Client: The target is a CENP-V/GFA domain-containing protein from an unclassified Novosphingobium.

Target sequence: MRILQGSCLCGACTYEVEDDFEYALICHCSQCRRATGAGSKPFAGIRAERLRVHAPERLLRYGESGESGEGERGSHDGHCARCGSLLFSLVRKQRYVHVTLGTLLDSPTIRPSAHIFAGSKADWDPICDGLPMFDAFPPD

Starting binder: QSLMERLFNMSLKELKAALDEYEKRYPDDAEEVREIREAAEAEAGNPAMAQFIIAQDLWVLEKRRRRR

Predicted starting complex, target first:
Amino acid sequence: MRILQGSCLCGACTYEVEDDFEYALICHCSQCRRATGAGSKPFAGIRAERLRVHAPERLLRYGESGESGEGERGSHDGHCARCGSLLFSLVRKQRYVHVTLGTLLDSPTIRPSAHIFAGSKADWDPICDGLPMFDAFPPD
Amino acid sequence: QSLMERLFNMSLKELKAALDEYEKRYPDDAEEVREIREAAEAEAGNPAMAQFIIAQDLWVLEKRRRRR
């Protein structure tokens, strides 16, 4: 199994991940835009045990509300505490990790397959890649 | 119409029903289905996120079955 290397901007936080992502998407929701400072967040998902973070004490972990009821094991974002790069998000009660694709130093085999929450897209950031777009989920 | 297009256009009720139907069809995946339900329930205050979790994870499960 090929192992991919990833890093924050300053090099203080690095990780290794198996090149066996299960899915990859581009999210345009407001939270992803604000967390990255970009028009979208391209990410790939894999079981969390397939990611190894080197020196995890150097991370700033930012937690989202709604998942904190299980104590310290809730979903959260992992940023470099020194330079701020968003490296990954732990999701699904930390059973899965979403790797922020821009922090990979090695190209993954997987490619994003769709845009999600495209109804929240920034109007200055056009989509030109021809991938399927999903605006938002329908209400009940 | 692709599987992704179907799942990502479902309401939360429809996605819960699709997850139940998947489990009936593939009882060997019951533990993974339980994990998906738990993750979606943790997002009870955010229905769009609950929908995304079920649609995304069910899409992955169905893709695995097609690769066999």

Consultant: Every structure and effect on binding here is computed, a judgment drawn from how a structure prediction model rates the interface, and none is measured.

Client: Binder residue I53 rests against the target's R92. What does I53F do?

Consultant: Predicted affinity increases, and this mutant becomes the working design. The ring keeps R92 and also reaches target V91, so it probably helps by covering more nonpolar surface.

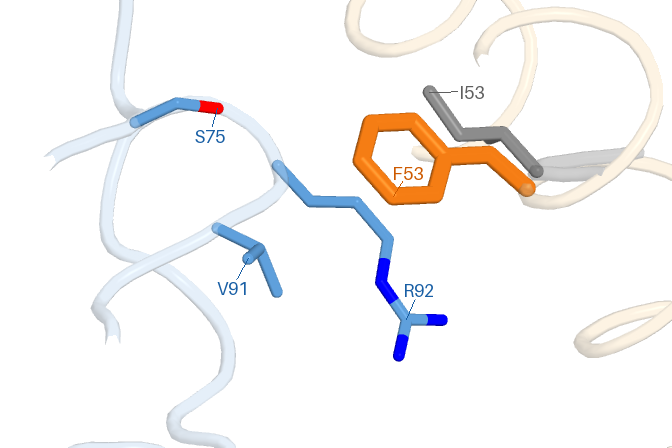
I53F beside target S75, V91 and R92, with the old side chain gray, the new one orange and target residues blue. Only one of the repeated predictions is pictured each time, with dashes for its possible hydrogen bonds; only those that persist from model to model count as bonds in the text.

Client: What about E41D with Q51H? E41, in helix 3, has no stable target contact, while Q51, in helix 4, touches target F137 and hydrogen-bonds to the P138 backbone.

Consultant: Computed binding goes down sharply. Histidine still touches F137 but loses the hydrogen bond, and D41 makes no lasting contact. The missing bond is a likely cause, though this pair cannot separate the substitutions.

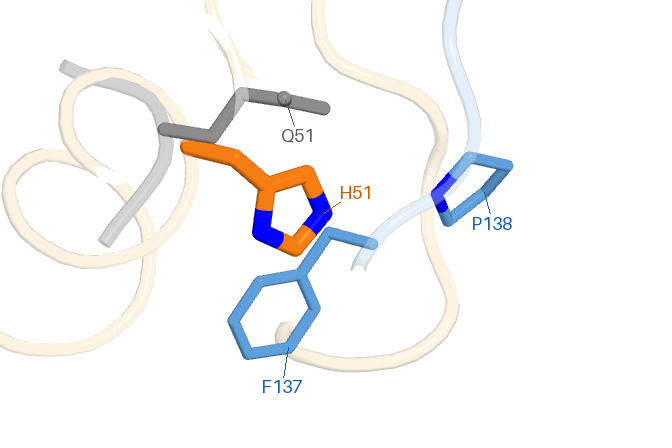
Q51H with target F137 and P138.

Client: And Q51F at that same site, together with N9W? N9, in helix 1, only grazes target F134 and P138.

Consultant: Predicted affinity decreases greatly. The binder cannot be placed reliably, so there are no new contacts to interpret. Phenylalanine cannot supply glutamine's hydrogen bond, but either substitution could be responsible.

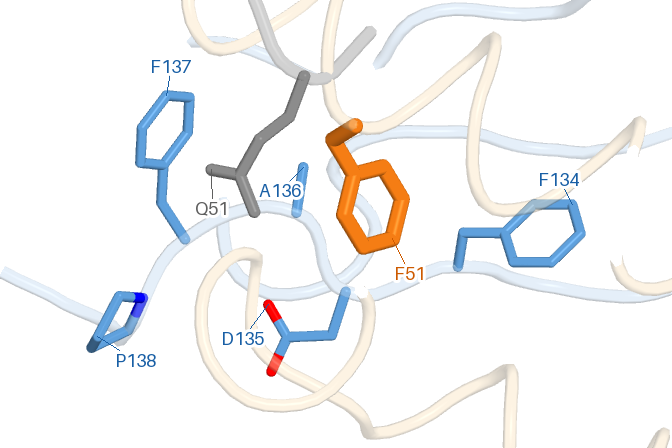
Q51F near target F134, F137 and P138.

Client: Next is M10S with Q56F. Loop residue M10 brushes target F137 and P138, and Q56, in helix 4, lies against target Y23.

Consultant: There is a large drop in computed binding. S10 stays peripheral, and F56 touches Y23 and target L25, while binder V60 loses target E22. A bulky ring may shift the helix, although the serine could also contribute.

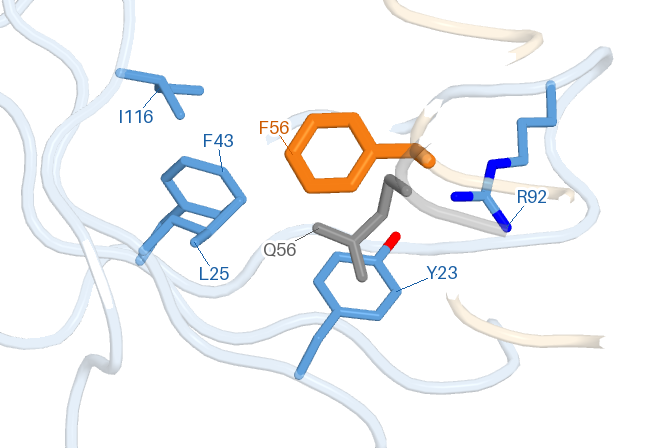
Q56F among target Y23, L25, F43, R92 and I116.

Client: In helix 2, the K13 backbone hydrogen-bonds to target D140, and L15 touches target F137. How do K13I and L15M fare together?

Consultant: Predicted affinity decreases steeply. Both interactions survive, and I13 adds packing against D140, so the contacts don't explain it. Removing a positive charge near that acidic residue is one possibility.

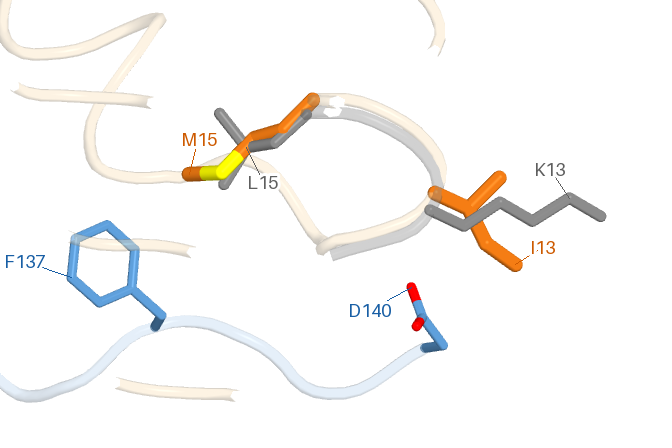
K13I and L15M with target F137 and D140.

Client: What does Q51H do alone, where glutamine meets target F137 and P138?

Consultant: Computed binding goes far down, so the earlier drop does not require E41D. The hydrogen bond to P138 again disappears, and binder L15 loses F137. Glutamine seems to have the reach and geometry to hold this target loop in place.

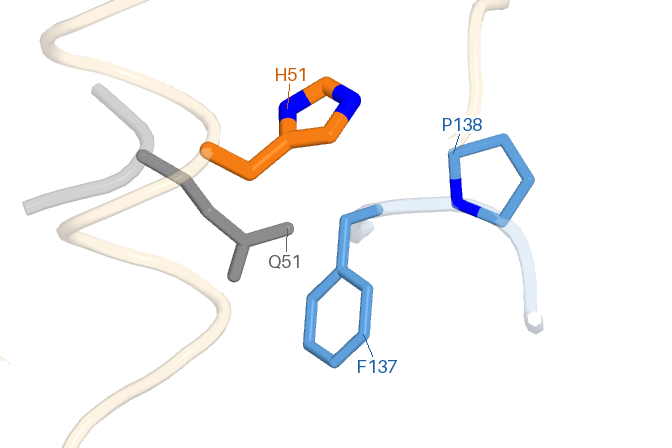
Q51H next to target F137 and P138.

Client: M4, in helix 1, leans on target F134. What happens with M4V?

Consultant: Predicted affinity decreases markedly. Valine still touches F134 and no other contact changes, leaving the cause unclear. A short, beta-branched side chain may fit less snugly or suit the helix less well.

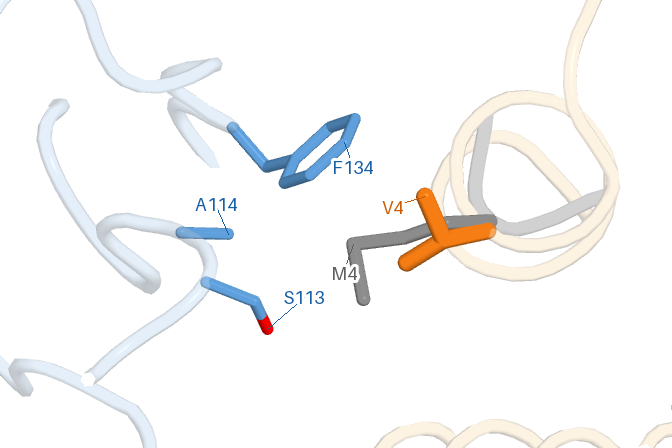
M4V with target S113, A114 and F134.

Client: How about F52L with Q56I, both in helix 4? F52 contacts target L25, H98, I116, F117 and F137, and Q56 contacts target Y23.

Consultant: Computed binding goes up greatly, and both substitutions join I53F in the working design. L52 keeps just I116 and F137, while I56 spans Y23 and L25. Binder F8 now reaches L25 too, and binder M4 and W59 meet target A114 and S113, respectively. Compact aliphatic side chains may let the helices settle better, but neither substitution can take the credit alone.

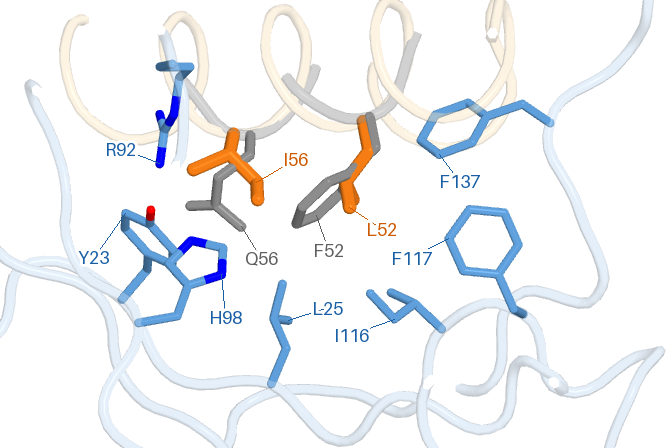
F52L and Q56I amid target Y23, L25, I116, F117 and F137.

Client: A39, in helix 3, sits against target R92. What does A39R bring?

Consultant: A large decrease in predicted affinity. The arginine touches target Y96 but lies near target R47 and R92, and binder E35 loses its salt bridge to target R95. Repulsion from this positive patch is the likely reason.

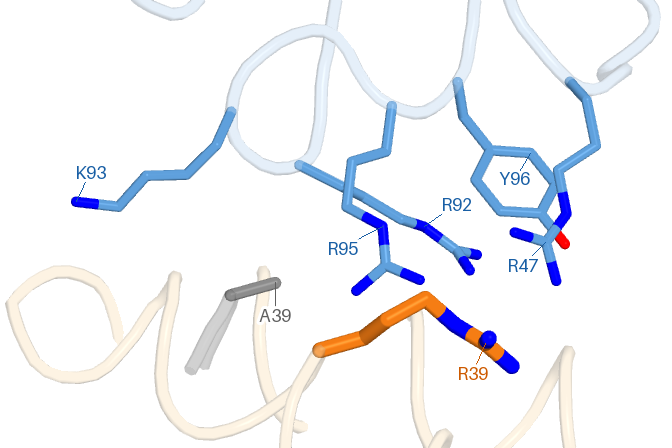
A39R with target R47, R92, K93, R95 and Y96.

Client: Loop residue S11 touches target D140 and hydrogen-bonds to it. What about S11R?

Consultant: Computed binding goes down. The arginine lies against target P138 and forms no salt bridge with D140 to replace the lost hydrogen bond. A short, well-placed hydroxyl apparently serves better here than a long, oppositely charged side chain.

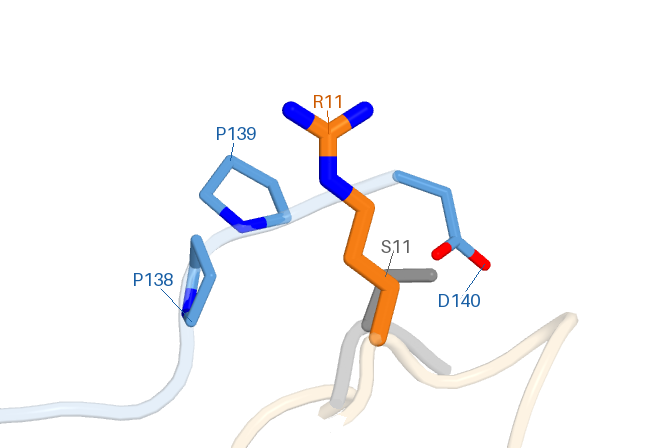
S11R beside target P138, P139 and D140.

Client: Its neighbor M10 only skims target F137 and P138. How does M10W turn out?

Consultant: Predicted affinity decreases substantially. Tryptophan hardly engages F137, and binder L15 and A55 both lose contact with it. The large ring may disturb the surrounding packing while adding little of its own.

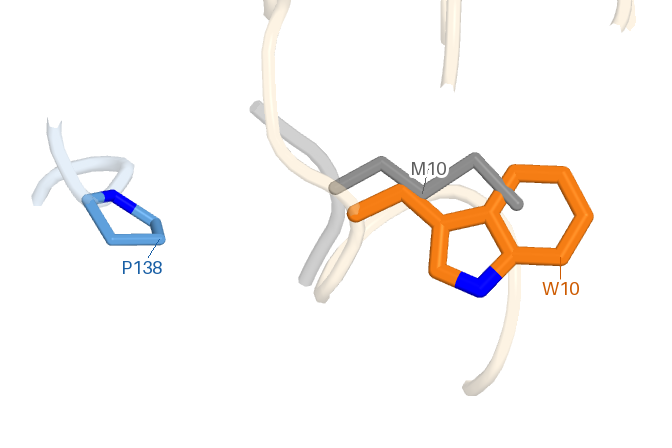
M10W near target P138.

Client: Binder E5, in helix 1, contacts target F134, and I56 contacts target Y23 and L25. What if E5Y and I56Y are combined?

Consultant: Computed binding goes down heavily, and no dependable arrangement of the complex emerges. Alongside the Q56F mutant, this suggests aromatic rings fit poorly at 56, though both cases carry a second substitution.

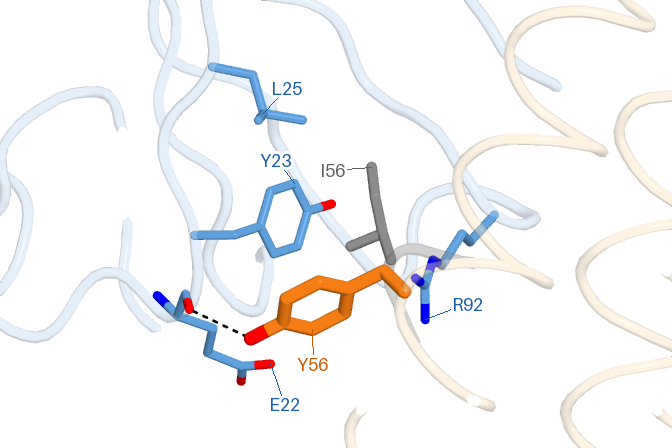
I56Y with target E22, Y23, L25 and R92.

Client: And M10R with F53L? M10 is at the fringe of target F137 and P138, and F53 covers target V91 and R92.

Consultant: Predicted affinity is about unchanged, so the working design stays. L53 keeps both partners, and R10 remains at the fringe. Leucine seems an adequate hydrophobic replacement, unless the substitutions offset each other.

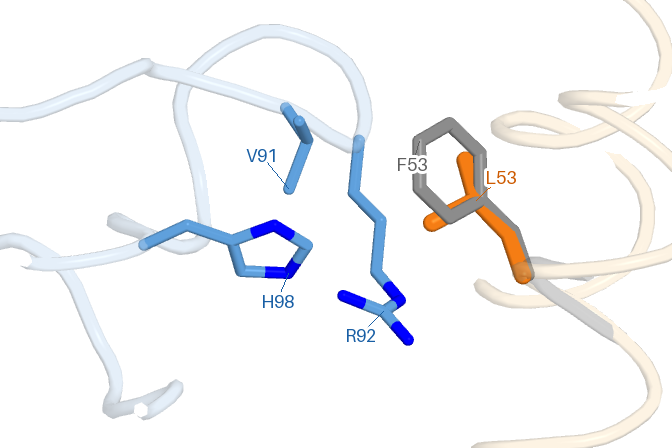
F53L with target V91, R92 and H98.

Client: What does Q51Y do to the site where glutamine touches target F137 and bonds to the P138 backbone?

Consultant: It sends computed binding far down. Tyrosine touches both residues without making the hydrogen bond, and binder F8 and L15 lose F137. As with histidine, a ring appears unable to stand in for the amide.

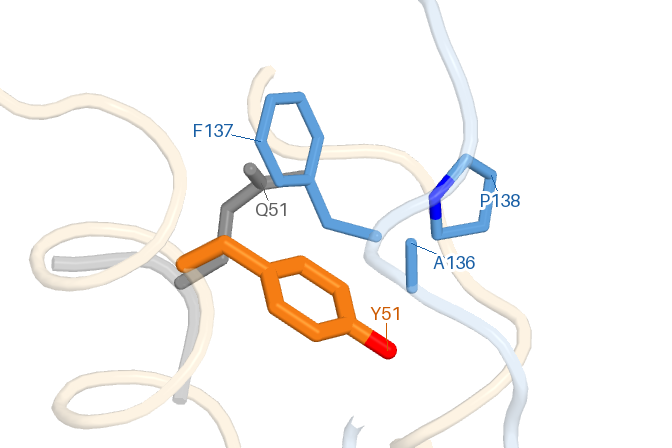
Q51Y beside target A136, F137 and P138.

Client: How about K13E with V60P? K13 bonds through its backbone to target D140, and V60, in helix 4, touches target E22 and Y23.

Consultant: Predicted affinity decreases sharply. E13 keeps the backbone bond but puts negative charge beside D140. P60 scarcely reaches its partners, and binder R64 loses its salt bridge to E22. Charge repulsion and helix distortion by proline are both plausible.

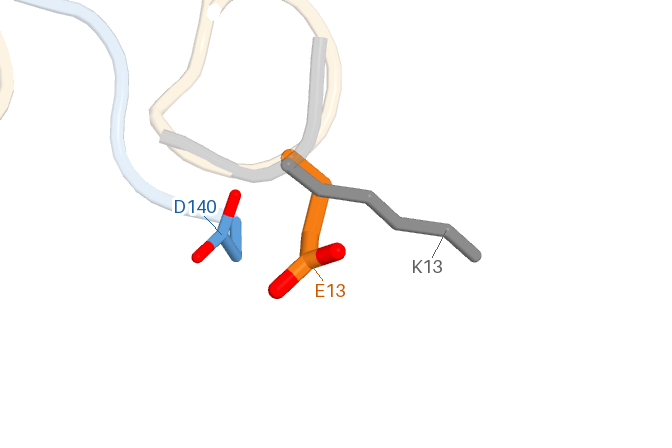
K13E with target D140.

Client: I56 lies across target Y23 and L25. What is the effect of I56N?

Consultant: Computed binding holds roughly level, and the working design keeps isoleucine. Asparagine retains Y23 but loses L25, so that contact looks dispensable. This hints that F52L matters in the earlier gain, or that position 56 simply prefers something shorter than glutamine.

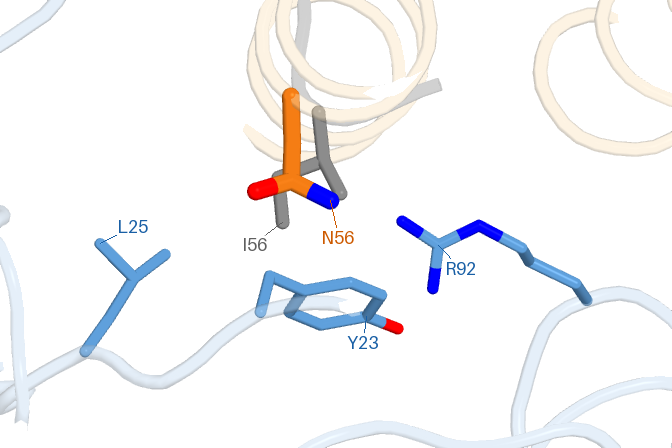
I56N near target Y23, L25 and R92.

Client: What about F8A with E35R? F8, in helix 1, nestles among target L25, I116, F134 and F137, and E35, in helix 3, forms salt bridges with target R47 and R95.

Consultant: Predicted affinity decreases greatly, with no trustworthy placement of the binder. Alanine presumably leaves a hydrophobic gap, and arginine would face like charges, but their shares of the loss are unknown.

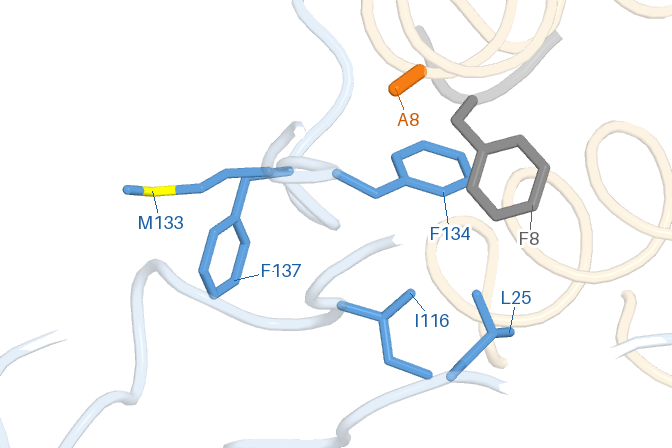
F8A among target L25, I116, F134 and F137.

Client: Which design comes out best overall?

Consultant: The one carrying F52L, I53F and Q56I. Its predicted affinity is far above that of the starting binder, and its interface is modelled with confidence.

Final sequence: QSLMERLFNMSLKELKAALDEYEKRYPDDAEEVREIREAAEAEAGNPAMAQLFIAIDLWVLEKRRRRR

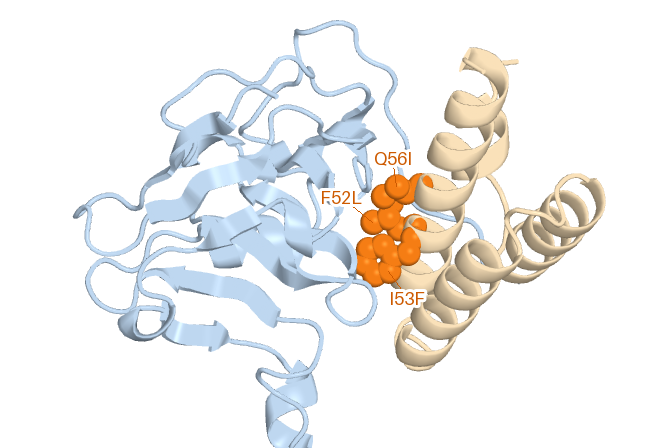
The final complex, with the target pale blue, the binder pale orange and the side chains from F52L, I53F and Q56I as orange spheres.

Client: So what does this target want from a binder?

Consultant: The predictions favor a hydrophobic center, with binder M4, F8, L15 and L52 gathered over target L25, I116, F134 and F137. Methionine does better than valine at 4. Position 53 suits phenylalanine, or probably leucine, against target V91 and R92, and position 56 suits a compact side chain such as isoleucine or asparagine against target Y23.

Around that center, they favor precise polar contacts: binder Q51 to the backbone of target P138, and binder S11 to target D140. The best model also pairs opposite charges, with binder E35 and D57 facing target R47, R95 and R92, and binder R64 facing target E22.

They disfavor rings at binder position 51, tryptophan at 10, and arginine at 11 or 39. On the weaker evidence of paired substitutions, they also argue against aromatics at 56, proline at 60, shrinking F8, replacing K13 and reversing the charge of E35.